Residue replacements in an antibody Fv modelled against a Rho termination factor N-terminal domain-containing protein

Target, from Hyphomicrobiales (possibly a single domain of the protein): MFRRFKRRFEYRNDDGQKVTIPRNWAGEVTEEVAALADAADATLRDRKKAAKADDGESKVKPLAKMTKDELIAEAGLRGITIDPSKTKDEIVSAIEAAASAAS

Starting Fv: VH: EVQLVESGGGLVKPGGSLRLSCAASGFTFNYVGDHWVRQAPGKGLEWVSSISRSGYFIYYADSVKGRFTISRDNSGNSLFLQMNSLRVEDTAVYYCARGELKKNDGLLSDIIPNWGQGTLVTVSS VL: QSVLTQTPSASGTPGQRVTISCSGSRSNFVRLNIYWFQQFPGAAPQLLIYRNDIRLSGVPARFSGSKSDTSASLAISGLRSEDEAHYYCAAFDHSRLEWVFGGGTKVTVL

Co-folded model of the target and the binder:
Amino acid sequence: MFRRFKRRFEYRNDDGQKVTIPRNWAGEVTEEVAALADAADATLRDRKKAAKADDGESKVKPLAKMTKDELIAEAGLRGITIDPSKTKDEIVSAIEAAASAAS
Amino acid sequence: EVQLVESGGGLVKPGGSLRLSCAASGFTFNYVGDHWVRQAPGKGLEWVSSISRSGYFIYYADSVKGRFTISRDNSGNSLFLQMNSLRVEDTAVYYCARGELKKNDGLLSDIIPNWGQGTLVTVSS
Amino acid sequence: QSVLTQTPSASGTPGQRVTISCSGSRSNFVRLNIYWFQQFPGAAPQLLIYRNDIRLSGVPARFSGSKSDTSASLAISGLRSEDEAHYYCAAFDHSRLEWVFGGGTKVTVL
């Protein structure tokens, strides 16, 4: 069975040897190993599901959860002039205002 | 002062893959993020991709979405561009560039003062 | 197609003033911070101007930037033979979430 691994997973094979599957590895595993890894939440979903997106695994962190330094860097990357004396919430508002004004 | 050096360019057939590297040495004050910019022979500059300092924000030009992947190691000393499903129109010199914040009159702006020398990618049958 | 449009060429004799233009769609352009880059043949681009009109440290004062709601300009006063290069405007397009360059302007010193 094909599986993609989102975290490091370890198991013992039939010979009692410890096998390590590294993070971000993808390949064929036995049904037993797939079941163990799925149960340990170590795999990405490899089953067909209608309208089931993995957009929850976006690399994009919500702006409200970022530190002020991260927000300043992100505003800079988007070519936004930043006033470092502003609060986090004001900087978030500036980033969001730039995006919505461009509609 | 940071110095940037690209590598990994070369000749590849359409549909092939290449991985570009950009080695950063020295120090970047107020590091913002990194960019790949390309220039086809005799043509203008085209932005390809950017990655924020945190790695949380990644941007791609529409022409490369789904084919190219920007990444960086945890130290920020190496920037990468994985290029898959290459096309003839991807033929260009590829530059890496590093952004930093510059203060002027109490305000901060991104500037891109440091660029590598470029590495040539040729996609040809 | 291009968010930023540049005239493809400009020329002048030594000592003249040359102006390069960069324009964009009205709905987005007014909020952009415009960057100007100089590129010599065979070399990487070098930043001249950021935030519309601020010279990077070390850039000669004969380079100046300006911006209106629909266009931006780079002016080179007292044109010198060493100013012969390609010049690009650039900005972050917030509607597309991408950086964009203008098509470039070749400045020729006659």

The site comprised helices and loops in the target's C-terminal half. Heavy-chain CDR2 lay against residues between Val60 and Arg78, heavy-chain CDR3 followed the Thr81 to Pro84 loop, and the light chain met Leu77 to Thr81 and the alanine-rich terminal helix. Binder residues carry the prefix H: (heavy) or L: (light), target residues have none, and numbering is sequential along each chain. All structures and binding effects were computed, and none was measured experimentally.

The first variant combined H:Ser52 to Thr with H:Phe57 to Tyr and scored above the starting design. Threonine packed against Glu74 and Leu77, which serine had only grazed, while tyrosine kept Leu63, Met66 and Glu74 but left Val60. The pose shifted, bringing H:Val32 onto Ala73 and both H:His35 and H:Ser50 onto Leu77. Closer packing around Leu77 may explain the gain, although neither replacement was isolated. Both entered the parent sequence, the running best from which each variant was made.

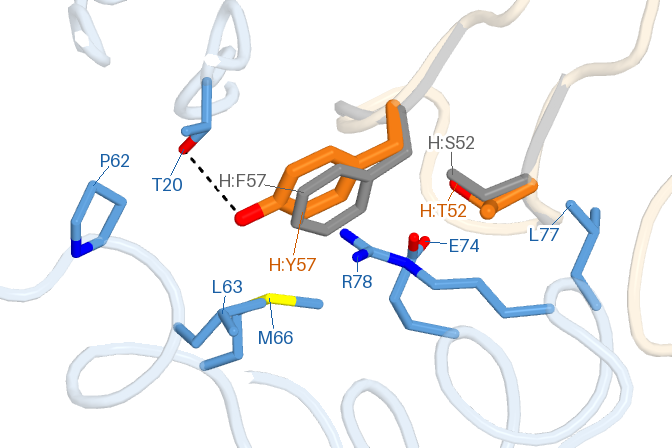
H:Ser52 to Thr and H:Phe57 to Tyr near Leu63, Met66, Glu74 and Leu77, with old side chains gray, new ones orange and target residues blue. These views use one predicted model apiece and draw its polar contacts as dashes; the text counts only contacts that most of the models share.

H:Tyr57 to Leu with L:Asn33 to His scored far below the parent sequence. No reliable pose emerged. Disturbing either the aromatic packing on Leu63 and Met66 or the asparagine's hydrogen bonds to Thr81 and the Gly79 backbone could have been responsible.

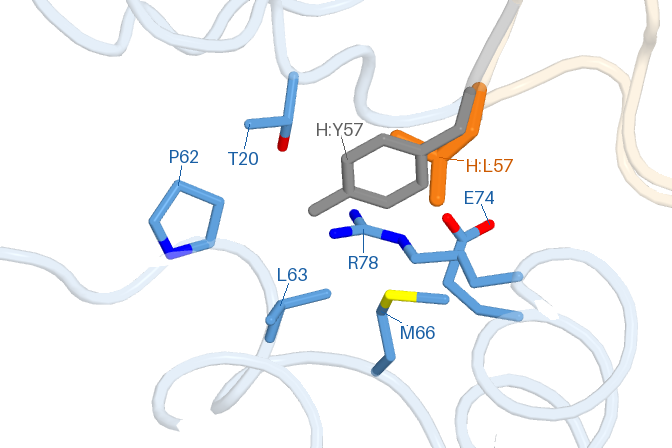
H:Tyr57 to Leu beside Leu63, Met66 and Glu74, overlaid on the parent pose.

L:Arg51 to Leu was predicted to be deleterious. Arginine had rested against Thr81, which the shorter leucine scarcely reached. In the altered pose, Thr81 gained a hydrogen bond from H:Ser109 but lost that from L:Asn33, and packing on Ile82 and Gly79 was lost, suggesting that arginine helped seat this loop.

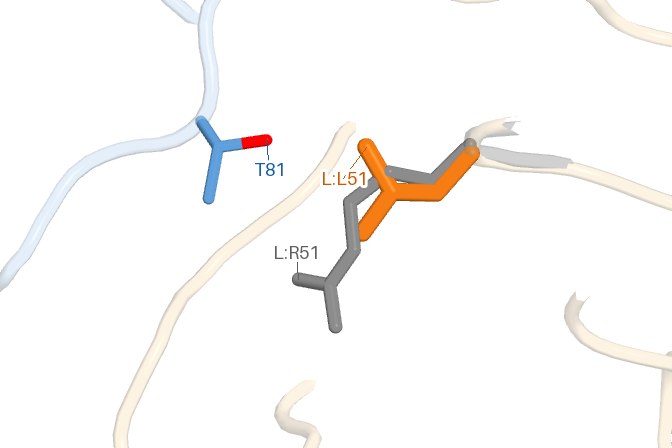
L:Arg51 to Leu next to Thr81.

H:Asp110 to Leu was expected to give a stronger binder and was carried forward. Aspartate had packed against Gly76, whereas leucine only brushed Gly76 and Leu77, and some other heavy-chain packing on Leu77 disappeared as the pose moved. The contacts did not explain the gain.

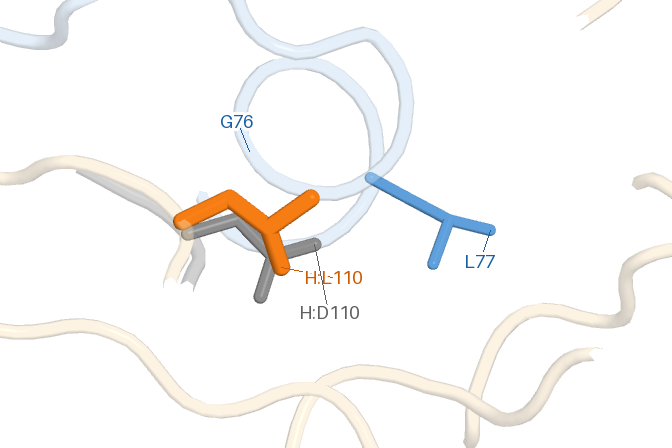
H:Asp110 to Leu with Gly76 and Leu77.

Together, H:Phe27 to Met, H:Phe29 to Pro, H:Arg53 to Met and H:Tyr56 to Ser were predicted to be neutral and were not retained. In the parent pose, the phenylalanines had covered a patch formed by Ile21, Pro22 and Trp25, while arginine had touched Phe2 and hydrogen-bonded to the Asp69 backbone, close to the like-charged Arg4. These contacts vanished, and serine formed a backbone hydrogen bond with Lys61 in place of tyrosine's contacts with Lys61 and Glu70. New packing on Leu77 and Ser58 may have compensated.

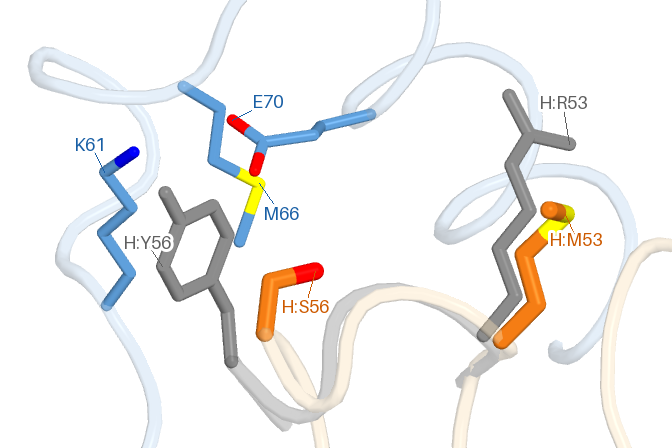
H:Tyr56 to Ser and H:Arg53 to Met with Lys61, Met66 and Glu70.

A variant carrying H:Arg53 to Gly and L:His94 to Phe was expected to be a much weaker binder. Glycine made no lasting contact, and phenylalanine kept histidine's packing on Ile80 and Ala98 but not on Arg78. Because the preceding variant had tolerated losing H:Arg53, added loop flexibility from glycine was a plausible cause.

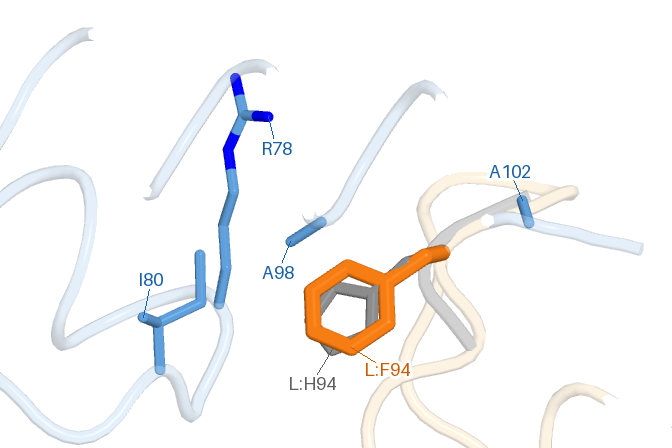
L:His94 to Phe among Arg78, Ile80, Ala98 and Ala102.

H:Phe29 to Ser with H:Arg53 to Ala scored about level with the parent sequence, which was kept. The old contacts with Pro22, Phe2 and Asp69 were lost, while H:Tyr60 reached Gly56. Neither original side chain therefore appeared essential.

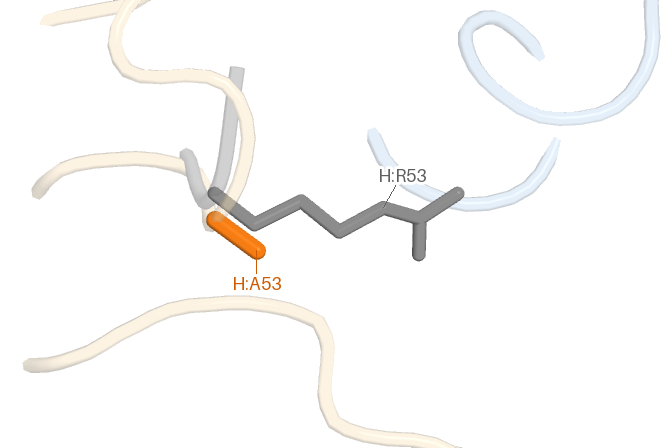
H:Arg53 to Ala, with no target residue near enough to draw.

The combination of H:Arg53 to Tyr, H:Leu108 to Ile, L:Asn33 to Gly and L:Phe92 to Leu was predicted to be strongly deleterious. The binder could not be placed with confidence. The replacements removed the amide that bonded to Gly79 and Thr81, took an aromatic ring away from Arg78, and introduced β-branching where the binder backbone paired with Ile82. Any of the four might have contributed.

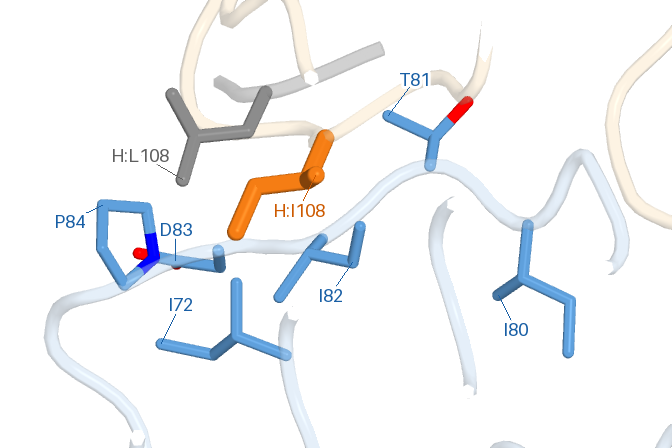
H:Leu108 to Ile near Ile72, Ile82 and Pro84, overlaid on the parent pose.

With H:Phe29 to Leu, H:Tyr56 to Glu, H:Leu108 to Asn and L:Leu97 to Arg, the design scored far below the parent sequence. Glutamate lay near Glu70, where tyrosine had packed, and the new arginine lay near Arg78, so charge repulsion was a possible factor. Asparagine preserved the backbone hydrogen bond to Ile82 but not leucine's packing against it, and H:Leu29 did not hold the Pro22 contact.

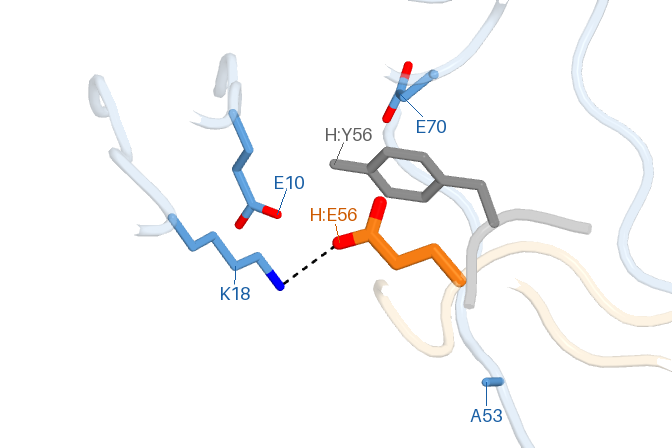
H:Tyr56 to Glu with Glu10, Lys18, Ala53 and Glu70.

H:Ser54 to Gln, H:Tyr56 to Leu, H:Tyr59 to Trp and H:Leu108 to Gly were jointly expected to give a much weaker binder. No dependable pose was obtained. The parent contacts at stake included H:Tyr56 with Lys61 and Glu70, H:Tyr59 with Glu74 and Arg78, and H:Leu108 with Ile82 and Pro84, but their roles could not be separated.

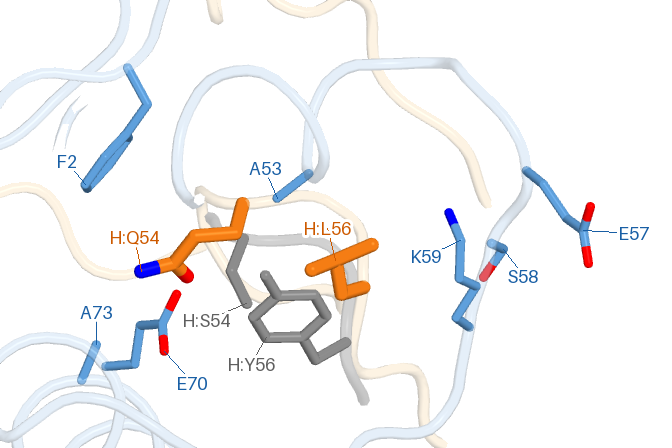
H:Tyr56 to Leu and H:Ser54 to Gln near Ala53, Lys59 and Glu70, overlaid on the parent pose.

H:Ser54 to Asp with L:His94 to Phe was predicted to be neutral and was not kept. Serine had hardly reached Ala53, and aspartate sat near the like-charged Glu70 without evident cost. Phenylalanine again held Ile80 and Ala98 but not Arg78, which pointed to H:Gly53 as the cause of the earlier decline.

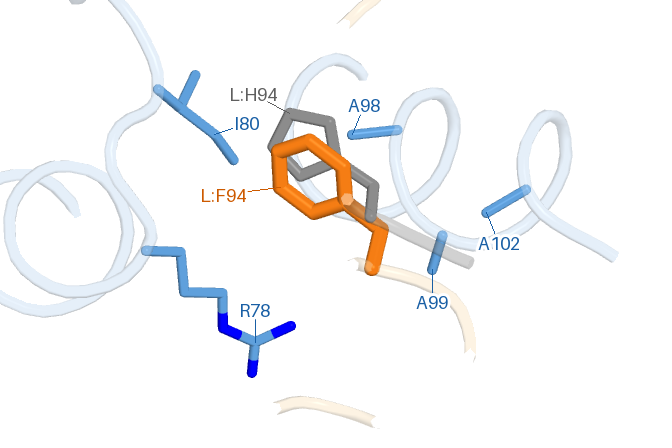
L:His94 to Phe with Arg78, Ile80, Ala98 and Ala99.

Pairing H:Tyr59 to Ala with L:Asn28 to Asp was predicted to be highly deleterious, and the binding mode was uncertain. Tyrosine had hydrogen-bonded to Glu74 and Arg78, whereas asparagine had only skimmed Ala101 and Ala102. Loss of the large ring seemed the likelier cause.

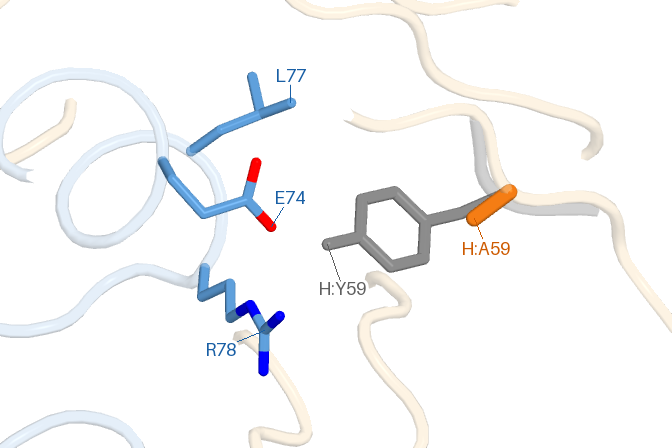
H:Tyr59 to Ala beside Glu74, Leu77 and Arg78, overlaid on the parent pose.

H:Tyr31 to Arg with H:Leu110 to Val scored far below the parent sequence. Arginine lost tyrosine's marginal contact with Ala26, valine packed against Gly76, and H:Ser50 and H:Tyr59 returned to Leu77. These contacts did not account for so large a decline.

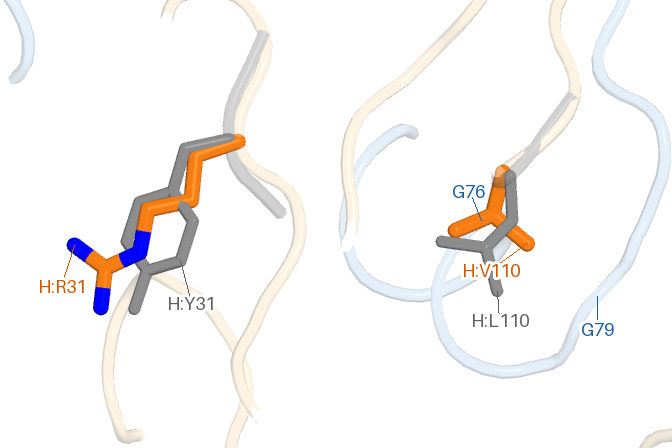
H:Leu110 to Val and H:Tyr31 to Arg with Gly76 and Gly79.

L:Leu97 to Lys was predicted to be neutral, so the parent sequence stood. Leucine had only grazed Arg78, and lysine made no persistent contact. Unlike arginine at this position, it apparently kept its charge away from Arg78.

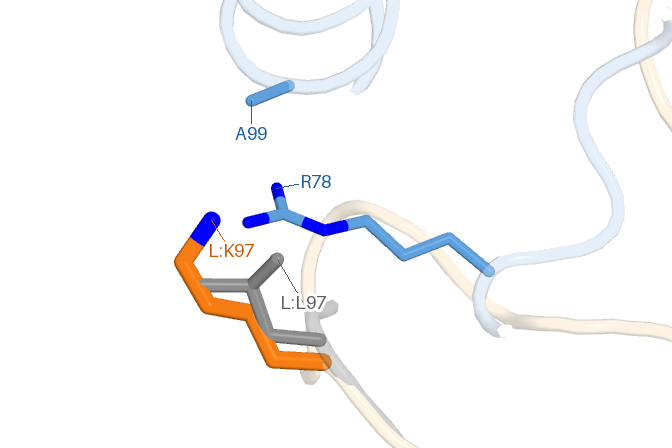
L:Leu97 to Lys near Arg78 and Ala99.

With H:Tyr59 to Trp and L:Asn28 to Asp, the variant scored on a par with the parent sequence and was set aside. Tryptophan gave up the hydrogen bonds to Glu74 and Arg78, while aspartate settled against Ala101 and Ala102. New packing on Leu77 and a hydrogen bond from L:Arg26 to the Ala102 backbone may have compensated. Comparison with the alanine variant, which shared L:Asp28, suggested that aromatic bulk at H:59 mattered more than tyrosine's hydrogen bonds.

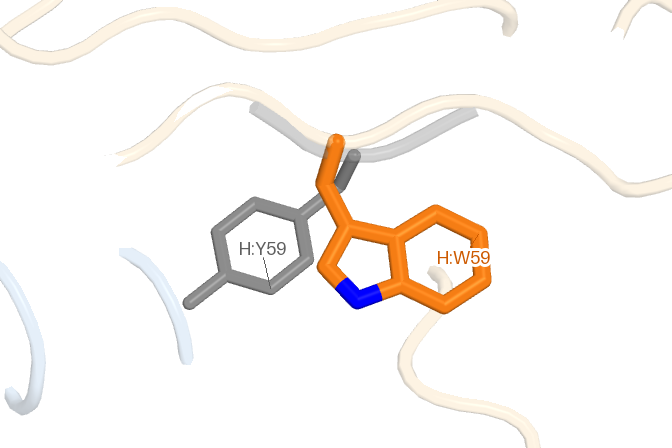
H:Tyr59 to Trp, with no target residue near enough to draw.

H:Val32 to Ile, H:Gly55 to Ser, H:Ser109 to Asn and L:Glu98 to Gln were together predicted to be beneficial, and all entered the parent sequence. The larger isoleucine added Gly76 and Leu77 to valine's contact with Ala73. Asparagine hydrogen-bonded to and lay against Thr81, which serine had scarcely reached. H:Ser55 only brushed Lys59, and L:Gln98 made no steady contact. Isoleucine and asparagine were thus plausible contributors, although no replacement was isolated.

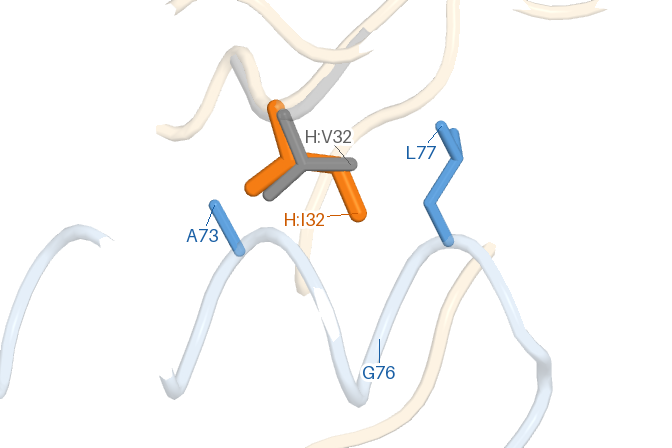
H:Val32 to Ile with Ala73, Gly76 and Leu77.

A variant with H:Gly99 to Ala and L:His94 to Phe was expected to bind about as well as the parent sequence and was not adopted. The added methyl group just reached Leu77, and phenylalanine reproduced histidine's packing against Arg78, Ile80 and Ala98.

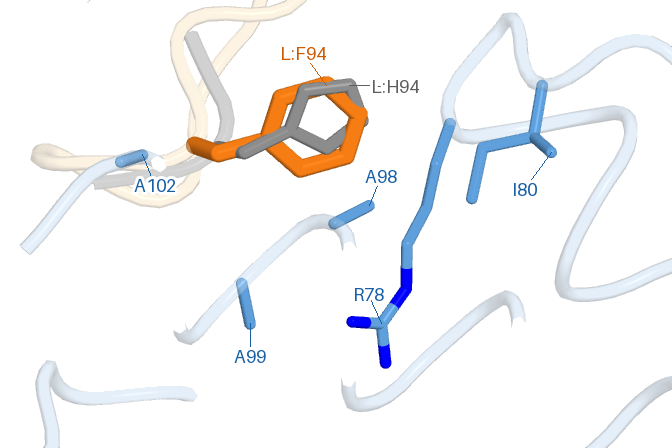
L:His94 to Phe beside Arg78, Ile80, Ala98 and Ala102.

L:His94 to Phe with L:Leu97 to Lys was predicted to be neutral, leaving the parent sequence unchanged. Both positions lost touch with Arg78, but the ring stayed on Ile80 and Ala98, which appeared sufficient.

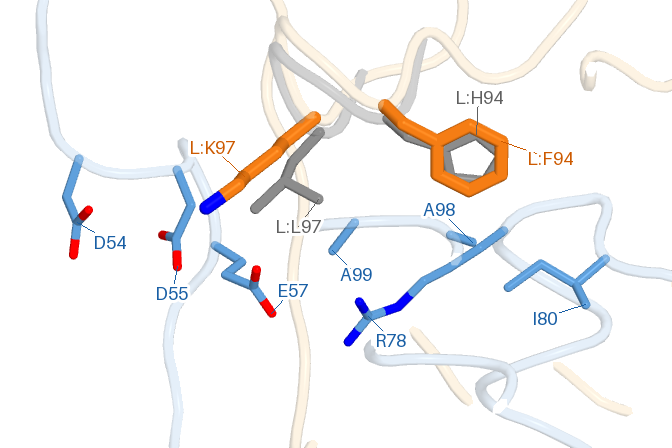
L:His94 to Phe and L:Leu97 to Lys with Asp54, Asp55, Glu57, Arg78, Ile80 and Ala98.

The best design carried H:Val32 to Ile, H:Ser52 to Thr, H:Gly55 to Ser, H:Phe57 to Tyr, H:Ser109 to Asn, H:Asp110 to Leu and L:Glu98 to Gln. It scored far above the starting design, and its interface was predicted with confidence.

Final Fv: VH: EVQLVESGGGLVKPGGSLRLSCAASGFTFNYIGDHWVRQAPGKGLEWVSSITRSSYYIYYADSVKGRFTISRDNSGNSLFLQMNSLRVEDTAVYYCARGELKKNDGLLNLIIPNWGQGTLVTVSS VL: QSVLTQTPSASGTPGQRVTISCSGSRSNFVRLNIYWFQQFPGAAPQLLIYRNDIRLSGVPARFSGSKSDTSASLAISGLRSEDEAHYYCAAFDHSRLQWVFGGGTKVTVL

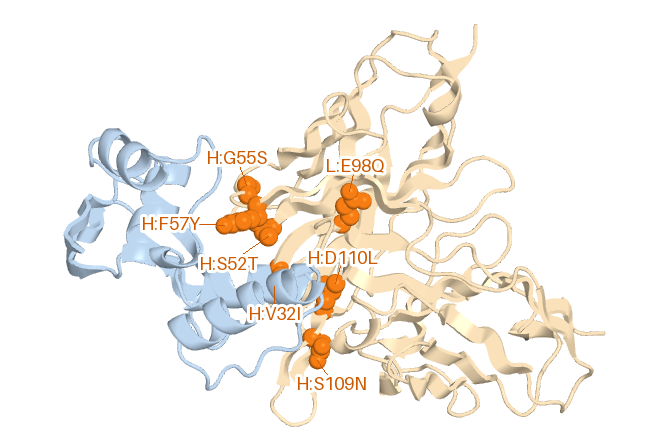
The final complex, with the target pale blue, the binder pale orange and side chains that differ from the start as orange spheres.

Overall, the predictions favored close packing on the Ala73 to Arg78 helix, with isoleucine at H:32, threonine at H:52 and a large aromatic residue at H:59, alongside tyrosine at H:57 over Leu63 and Met66. Along the Gly79 to Pro84 loop, they favored hydrogen-bonding amides at L:33 and H:109, arginine at L:51 against Thr81, and leucine at H:108 against Ile82 and Pro84. Leucine was preferred at H:110 for reasons the contacts did not show, and either histidine or phenylalanine served at L:94. The predictions argued against leucine at L:51, glycine at H:53, alanine at H:59, and probably glutamate at H:56 or arginine at L:97, which faced like charges. Most of these preferences were inferred from combined replacements and were correspondingly tentative.